Designing a minibinder against an HTH domain-containing protein

The target is a helix-turn-helix (HTH) domain-containing protein from Alphaproteobacteria, possibly a single domain of it.

Target sequence: MAEVKIHVDRLEDMASRFTAAWKKAEAGEAVDERHLSFESWSALTQALSVKRLELLKWLNAHEEPSIRSLSKSLHRDYRRVHEDVQILRTAGLIAGDSLHVECDRIHTEIAL

Starting binder, 94 residues: MKKKEKLLKIAEQERPAGVNIKEIFSEIEKIIASFNNKEEALRLMKEISKKYKFSKSQAERFYYWIYLILKLLAEELGKEPDITEKDLKELAKQ

Folding the sequences together gives this model.
Amino acid sequence: MAEVKIHVDRLEDMASRFTAAWKKAEAGEAVDERHLSFESWSALTQALSVKRLELLKWLNAHEEPSIRSLSKSLHRDYRRVHEDVQILRTAGLIAGDSLHVECDRIHTEIAL
Amino acid sequence: MKKKEKLLKIAEQERPAGVNIKEIFSEIEKIIASFNNKEEALRLMKEISKKYKFSKSQAERFYYWIYLILKLLAEELGKEPDITEKDLKELAKQ
Repeated sequence: MAEVKIHVDRLEDMASRFTAAWKKAEAGEAVDERHLSFESWSALTQALSVKRLELLKWLNAHEEPSIRSLSKSLHRDYRRVHEDVQILRTAGLIAGDSLHVECDRIHTEIAL
Repeated sequence: MKKKEKLLKIAEQERPAGVNIKEIFSEIEKIIASFNNKEEALRLMKEISKKYKFSKSQAERFYYWIYLILKLLAEELGKEPDITEKDLKELAKQ
């Protein structure tokens, strides 16, 4: 089961996780978790809008050969869907050269 | 080199959001190649911030992430990187 953990946290928190992951890797431990760090709620919600989450859920459940096919399936404008896919690729949630979702589950942790 | 590849895999797994993975990998390689040229490395980091239109806090987070990569690579060679945390803060103010 592929998992992405999303954090809204401080720079120091990201740095600590990086360092801890490196130490595990040096010790020969598997480091298979993927972590994305957003600097704020605003940044997170701008990347993971309701429509983009719906798009991710669709792609997790259905194969789509192209962005045009995806837009037809979602009954959404092609340019908007293309934009959403690019944003999600940049966020690391969709593969860079396909419409493959990089994870089956998203976990979020928000430090206040 | 195996250590560099291993480190970059960890960096990808513990990264700030908001950059294209394929593009950032290429840019990081250029920054690593500029390890001994502080001014060029900082210039390349700033170009990425401009390309992705980072806010100050996004830029600080991104620059520190690259700095961690450089620092850990330098430690394998028994060195310190030329770039300091002060340099990163100054770069983010621009």

The target's site comprises a helix bearing M14, F18 and W22, a strand from R34 to F38, and a patch around T90. The starting binder lays its first and fourth helices against that helix, while a loop pairs with the strand. All structures and binding effects here are computed, not measured. Each mutant is compared with its parent, the best design so far.

Does E14→D/I69→F render the binder less effective at binding the target?

Prediction: Yes, less effective. In the first helix, the shorter aspartate keeps the salt bridge to target R17 but loses the hydrogen bond to H35 and contact with A21. In the fourth, phenylalanine hardly meets target F18, where isoleucine packed. Either replacement could be responsible.

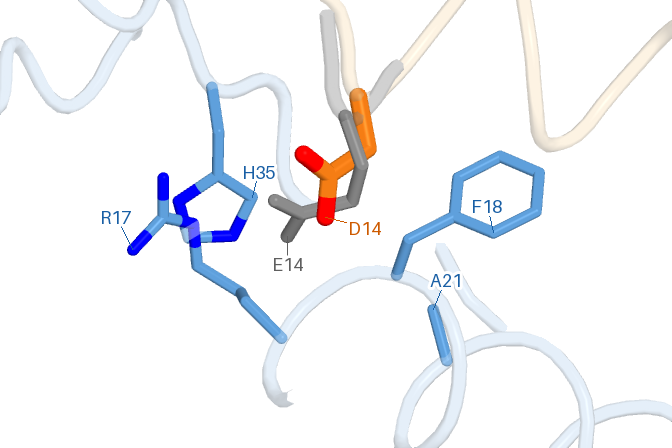
E14→D beside target R17, F18, A21 and H35, with the old side chain gray, the new orange and target residues blue. Throughout, dashed lines are the polar contacts of just the one model drawn; the text goes by what most predictions agree on, which may be fewer bonds.

What is your verdict on A11→T/R15→A: a help, a hindrance, or neither?

Prediction: A hindrance. Threonine rests against target F18 as alanine did. In the loop, A15 keeps the backbone hydrogen bonds to target H35 and S37 but no longer reaches L36, which may explain the setback.

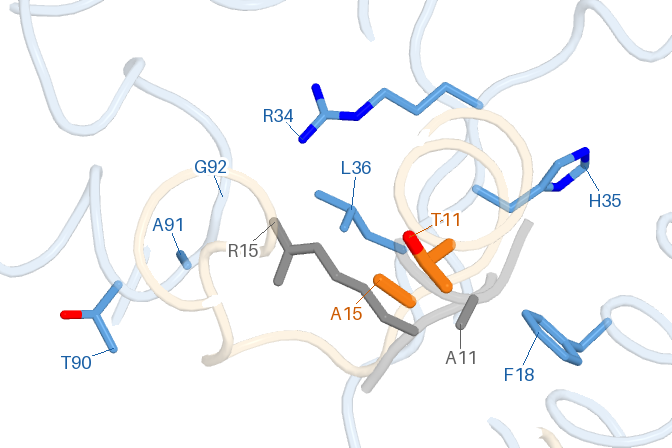
R15→A and A11→T with target F18, R34, H35, L36 and T90.

Suppose L7→K/L68→S were introduced. What would happen to binding?

Prediction: It would probably weaken greatly. The parent's leucines flank target F18 from separate helices, L7 also meeting target W22 and L68 target A15. The mutant cannot be placed reliably, but charged and small polar side chains presumably suit this hydrophobic surface poorly.

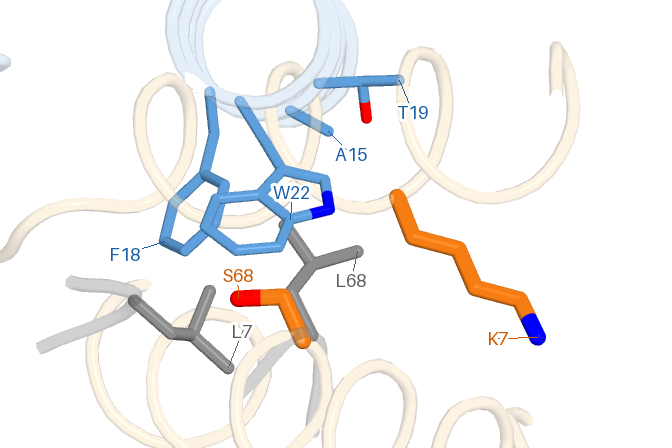
L7→K and L68→S overlaid on the parent's pose, with target A15, F18, T19 and W22.

What does E60→L/Y64→H do to affinity?

Prediction: Nothing meaningful. In the fourth helix, leucine settles against target L11, which glutamate only grazed, while histidine keeps tyrosine's contact with L11 but loses target A15. Gain and loss may cancel.

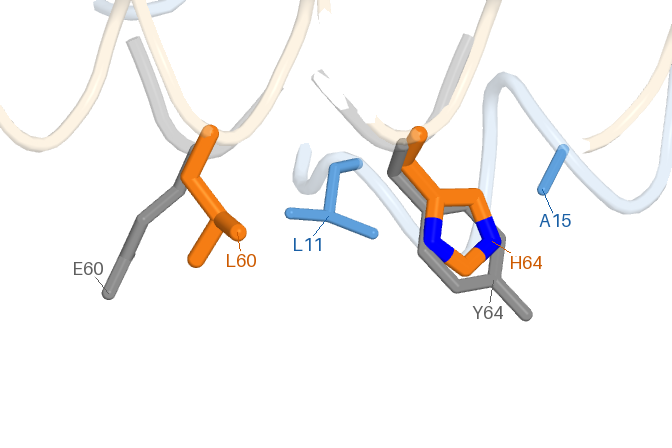
Y64→H and E60→L with target L11 and A15.

Does K3→R/G18→W make the binder less effective?

Prediction: No, more effective, and this mutant becomes the parent. Near the start of the first helix, arginine forms a salt bridge with target E26, which lysine scarcely reached. In the loop, tryptophan lies against target F38 and E39, where glycine had no side chain to offer. Either could contribute.

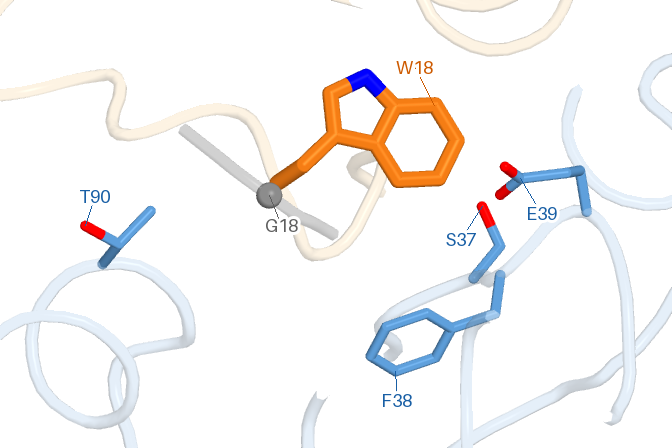
G18→W with target S37, F38, E39 and T90.

Is R15→K a help, a hindrance, or neither?

Prediction: A help, and it is carried forward. Like arginine, lysine pairs with the target strand, lies along L36 and hydrogen bonds to the backbone of T90 and A91. Binder Q58 takes over from S57 in bonding to target E39, but the contacts do not clearly explain the gain.

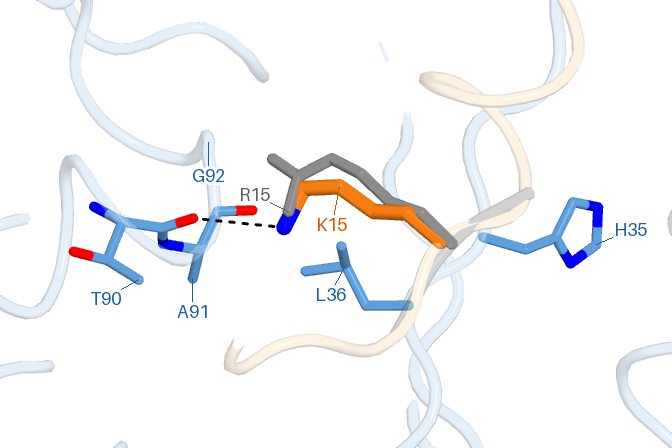
R15→K with target H35, L36, T90, A91 and G92.

Suppose the binder carried N20→M. How would binding respond?

Prediction: It would probably weaken. Both loop side chains rest on target T90. Binder Q58 loses its hold on target E39, though the contacts leave the cause uncertain.

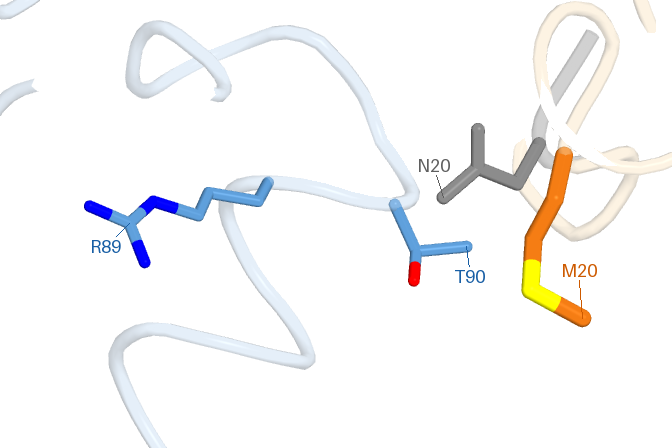
N20→M with target R89 and T90.

What does A11→W/Q58→N do to affinity?

Prediction: Lowers it sharply. Tryptophan still meets target F18, but binder L7 loses that ring and R3 loses target W22 and E26, suggesting that the bulk displaces the first helix. The shorter asparagine also gives up glutamine's hydrogen bond to target E39.

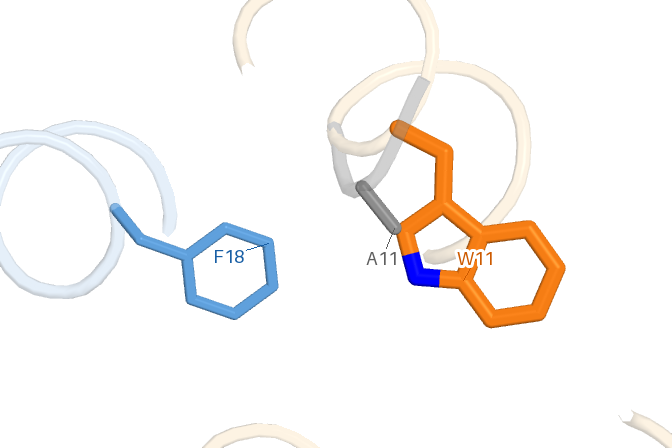
A11→W with target F18.

Does R3→E render the binder less effective?

Prediction: No; about equally effective, and the parent keeps R3. Glutamate loses the salt bridge to target E26 and most contact with W22. Tolerance of a charge reversal suggests that this bridge contributes little.

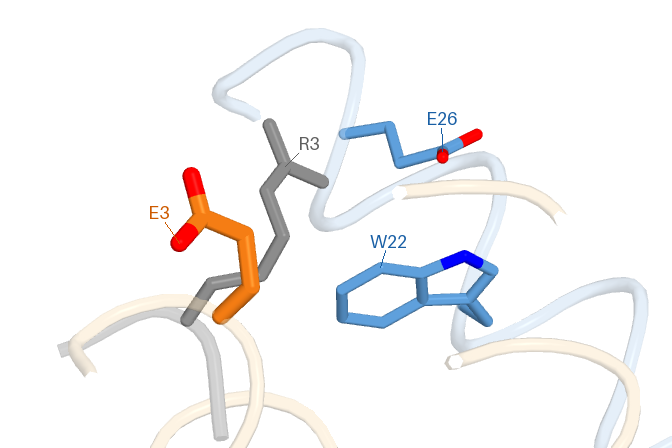
R3→E with target W22 and E26.

Could you give me your verdict on K15→T?

Prediction: A major hindrance. Backbone pairing with target H35 and S37 survives, but packing against L36 and hydrogen bonds to T90 and A91 disappear. Threonine is probably too short to cross the leucine and reach the backbone oxygens beyond it.

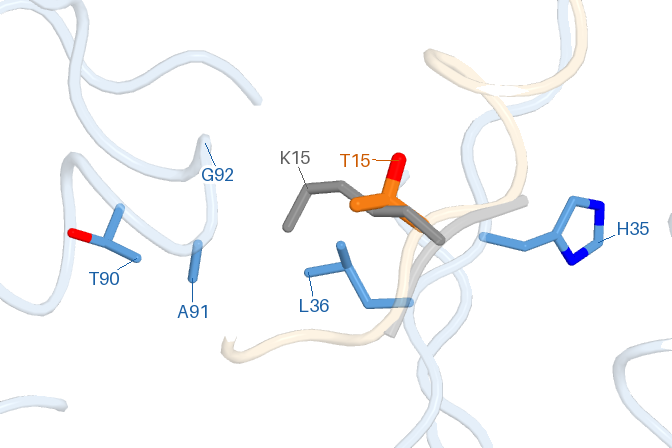
K15→T with target H35, L36, T90, A91 and G92.

Suppose Q13→L/K15→Y were introduced. What would happen?

Prediction: Binding would probably weaken greatly. Leucine, late in the first helix, trades a hydrogen bond to the backbone of target V31 for packing against V31, D32 and R34. Tyrosine retains contact with target L36 and A91 but loses the bond to T90. The missing polar contacts may matter, though the replacements cannot be judged separately.

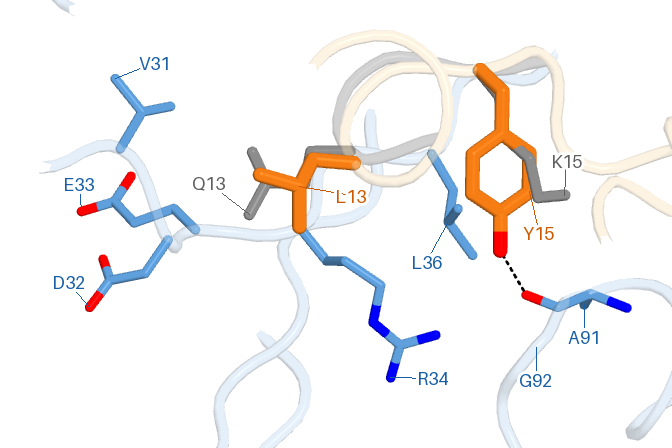
K15→Y and Q13→L with target V31, D32, R34, L36 and A91.

What does L7→Y/P16→F do to affinity?

Prediction: Lowers it sharply. Tyrosine keeps target W22 but loses F18, while phenylalanine in the loop meets target S37 instead of proline's partner, M14. Both larger side chains give up hydrophobic contacts, perhaps because they fit poorly.

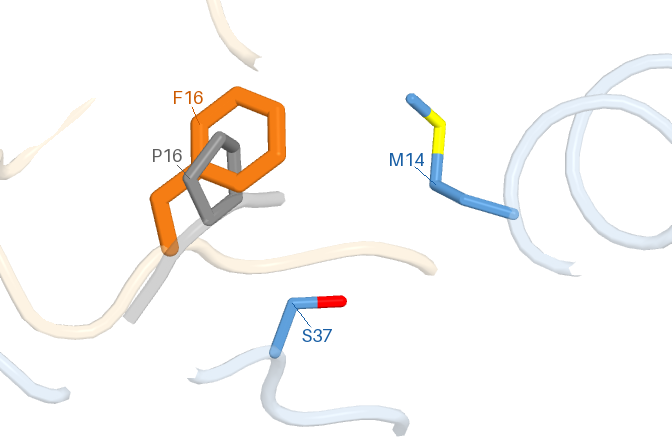
P16→F with target M14 and S37.

Does E14→H/I21→F leave the binder less effective?

Prediction: No, more effective, and both replacements enter the parent. Histidine gives up the salt bridge to target R17 yet still packs against R17, F18 and H35, and adds A21. Its ring may suit this partly aromatic niche. Binder position 21, in the second helix, makes no lasting target contact before or after, but could act indirectly.

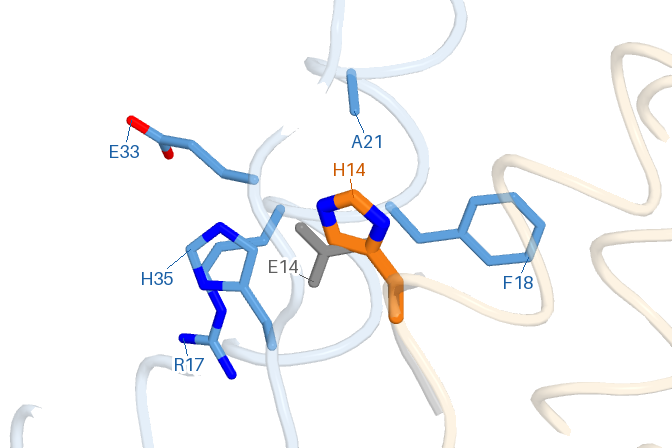
E14→H with target R17, F18, A21, E33 and H35.

Would W18→G be a help, a hindrance, or neither?

Prediction: A hindrance. Restoring glycine removes the packing against target F38, and binder K15 loses its backbone bond to target S37. This single replacement supports a real contribution from tryptophan, which may also steady the loop.

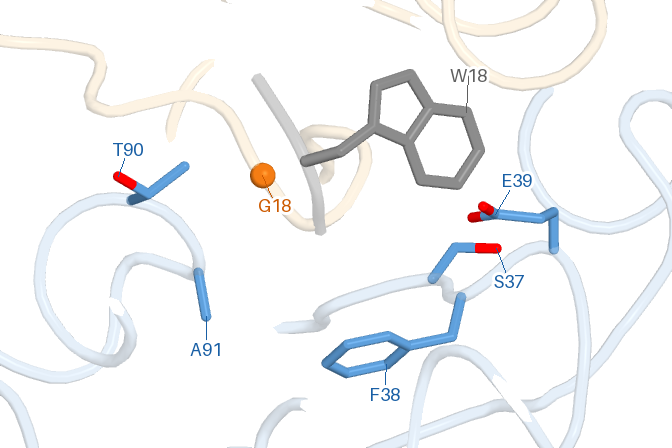
W18→G with target S37, F38, E39, T90 and A91.

Suppose A11→K/L72→W were introduced. How would binding fare?

Prediction: It would probably weaken greatly. Lysine loses alanine's contact with target F18. Tryptophan, in the fourth helix, keeps target F18 and W22 and adds T19, but binder L7 and I10 both shed contacts. Crowding by either replacement, or charge beside a hydrophobic patch, could explain this.

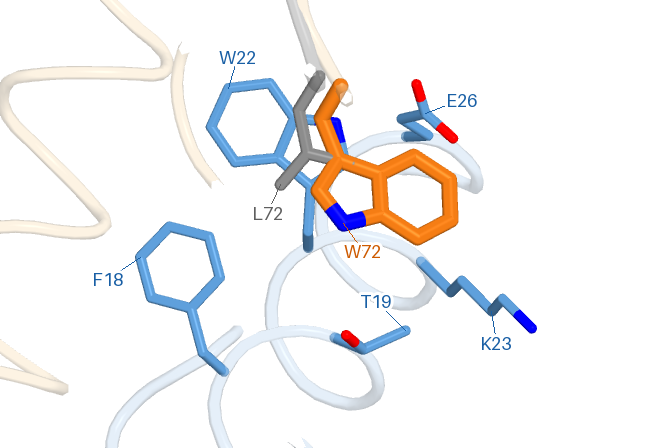
L72→W with target F18, T19, W22, K23 and E26.

What does L72→I do to affinity?

Prediction: Affinity holds roughly steady, and leucine stays. Both isomers meet target F18 and W22, so either aliphatic shape seems adequate.

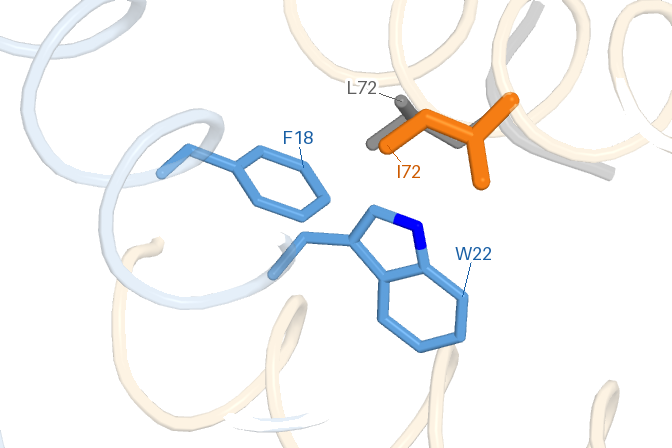
L72→I with target F18 and W22.

Does P16→L render the binder less effective?

Prediction: No; about equally effective, and proline stays. Leucine leaves target M14 and only brushes L36 and S37. Binder R61 loses its salt bridge to target D9, while K15 regains a backbone bond to target H35, possibly compensating.

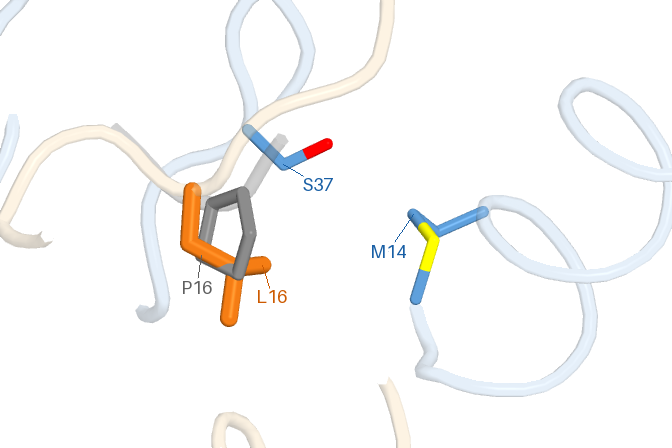
P16→L with target M14 and S37.

The best design carries K3→R/E14→H/R15→K/G18→W/I21→F and is predicted, with a confidently modelled interface, to bind far better than the start.

Final sequence: MKRKEKLLKIAEQHKPAWVNFKEIFSEIEKIIASFNNKEEALRLMKEISKKYKFSKSQAERFYYWIYLILKLLAEELGKEPDITEKDLKELAKQ

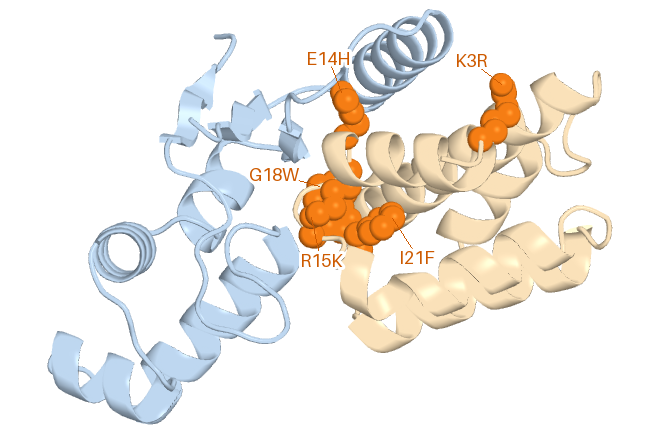
The final complex, with the target pale blue, the binder pale orange and side chains that differ from the start as orange spheres.

What does this target want from a binder?

The predictions favor a close hydrophobic fit around target F18 and W22, supplied by binder L7, I10, A11, W65, L68, I69 and L72. Isoleucine also serves at 72. Mutants placing polar, charged or bulkier side chains in this group fare worse, although each carries two replacements.

Along the target strand, they favor a loop that pairs backbone to backbone, with tryptophan at binder position 18 covering target F38. Binder position 15 appears to need a long, flexible hydrogen bond donor that crosses target L36 toward T90 and A91, lysine being the best tried. Histidine at binder position 14 is favored together with phenylalanine at 21, whereas the charge at 3 seems to matter little. The predictions argue against shortening the binder's side chains at 15 and 18, placing methionine at 20, or crowding target F18.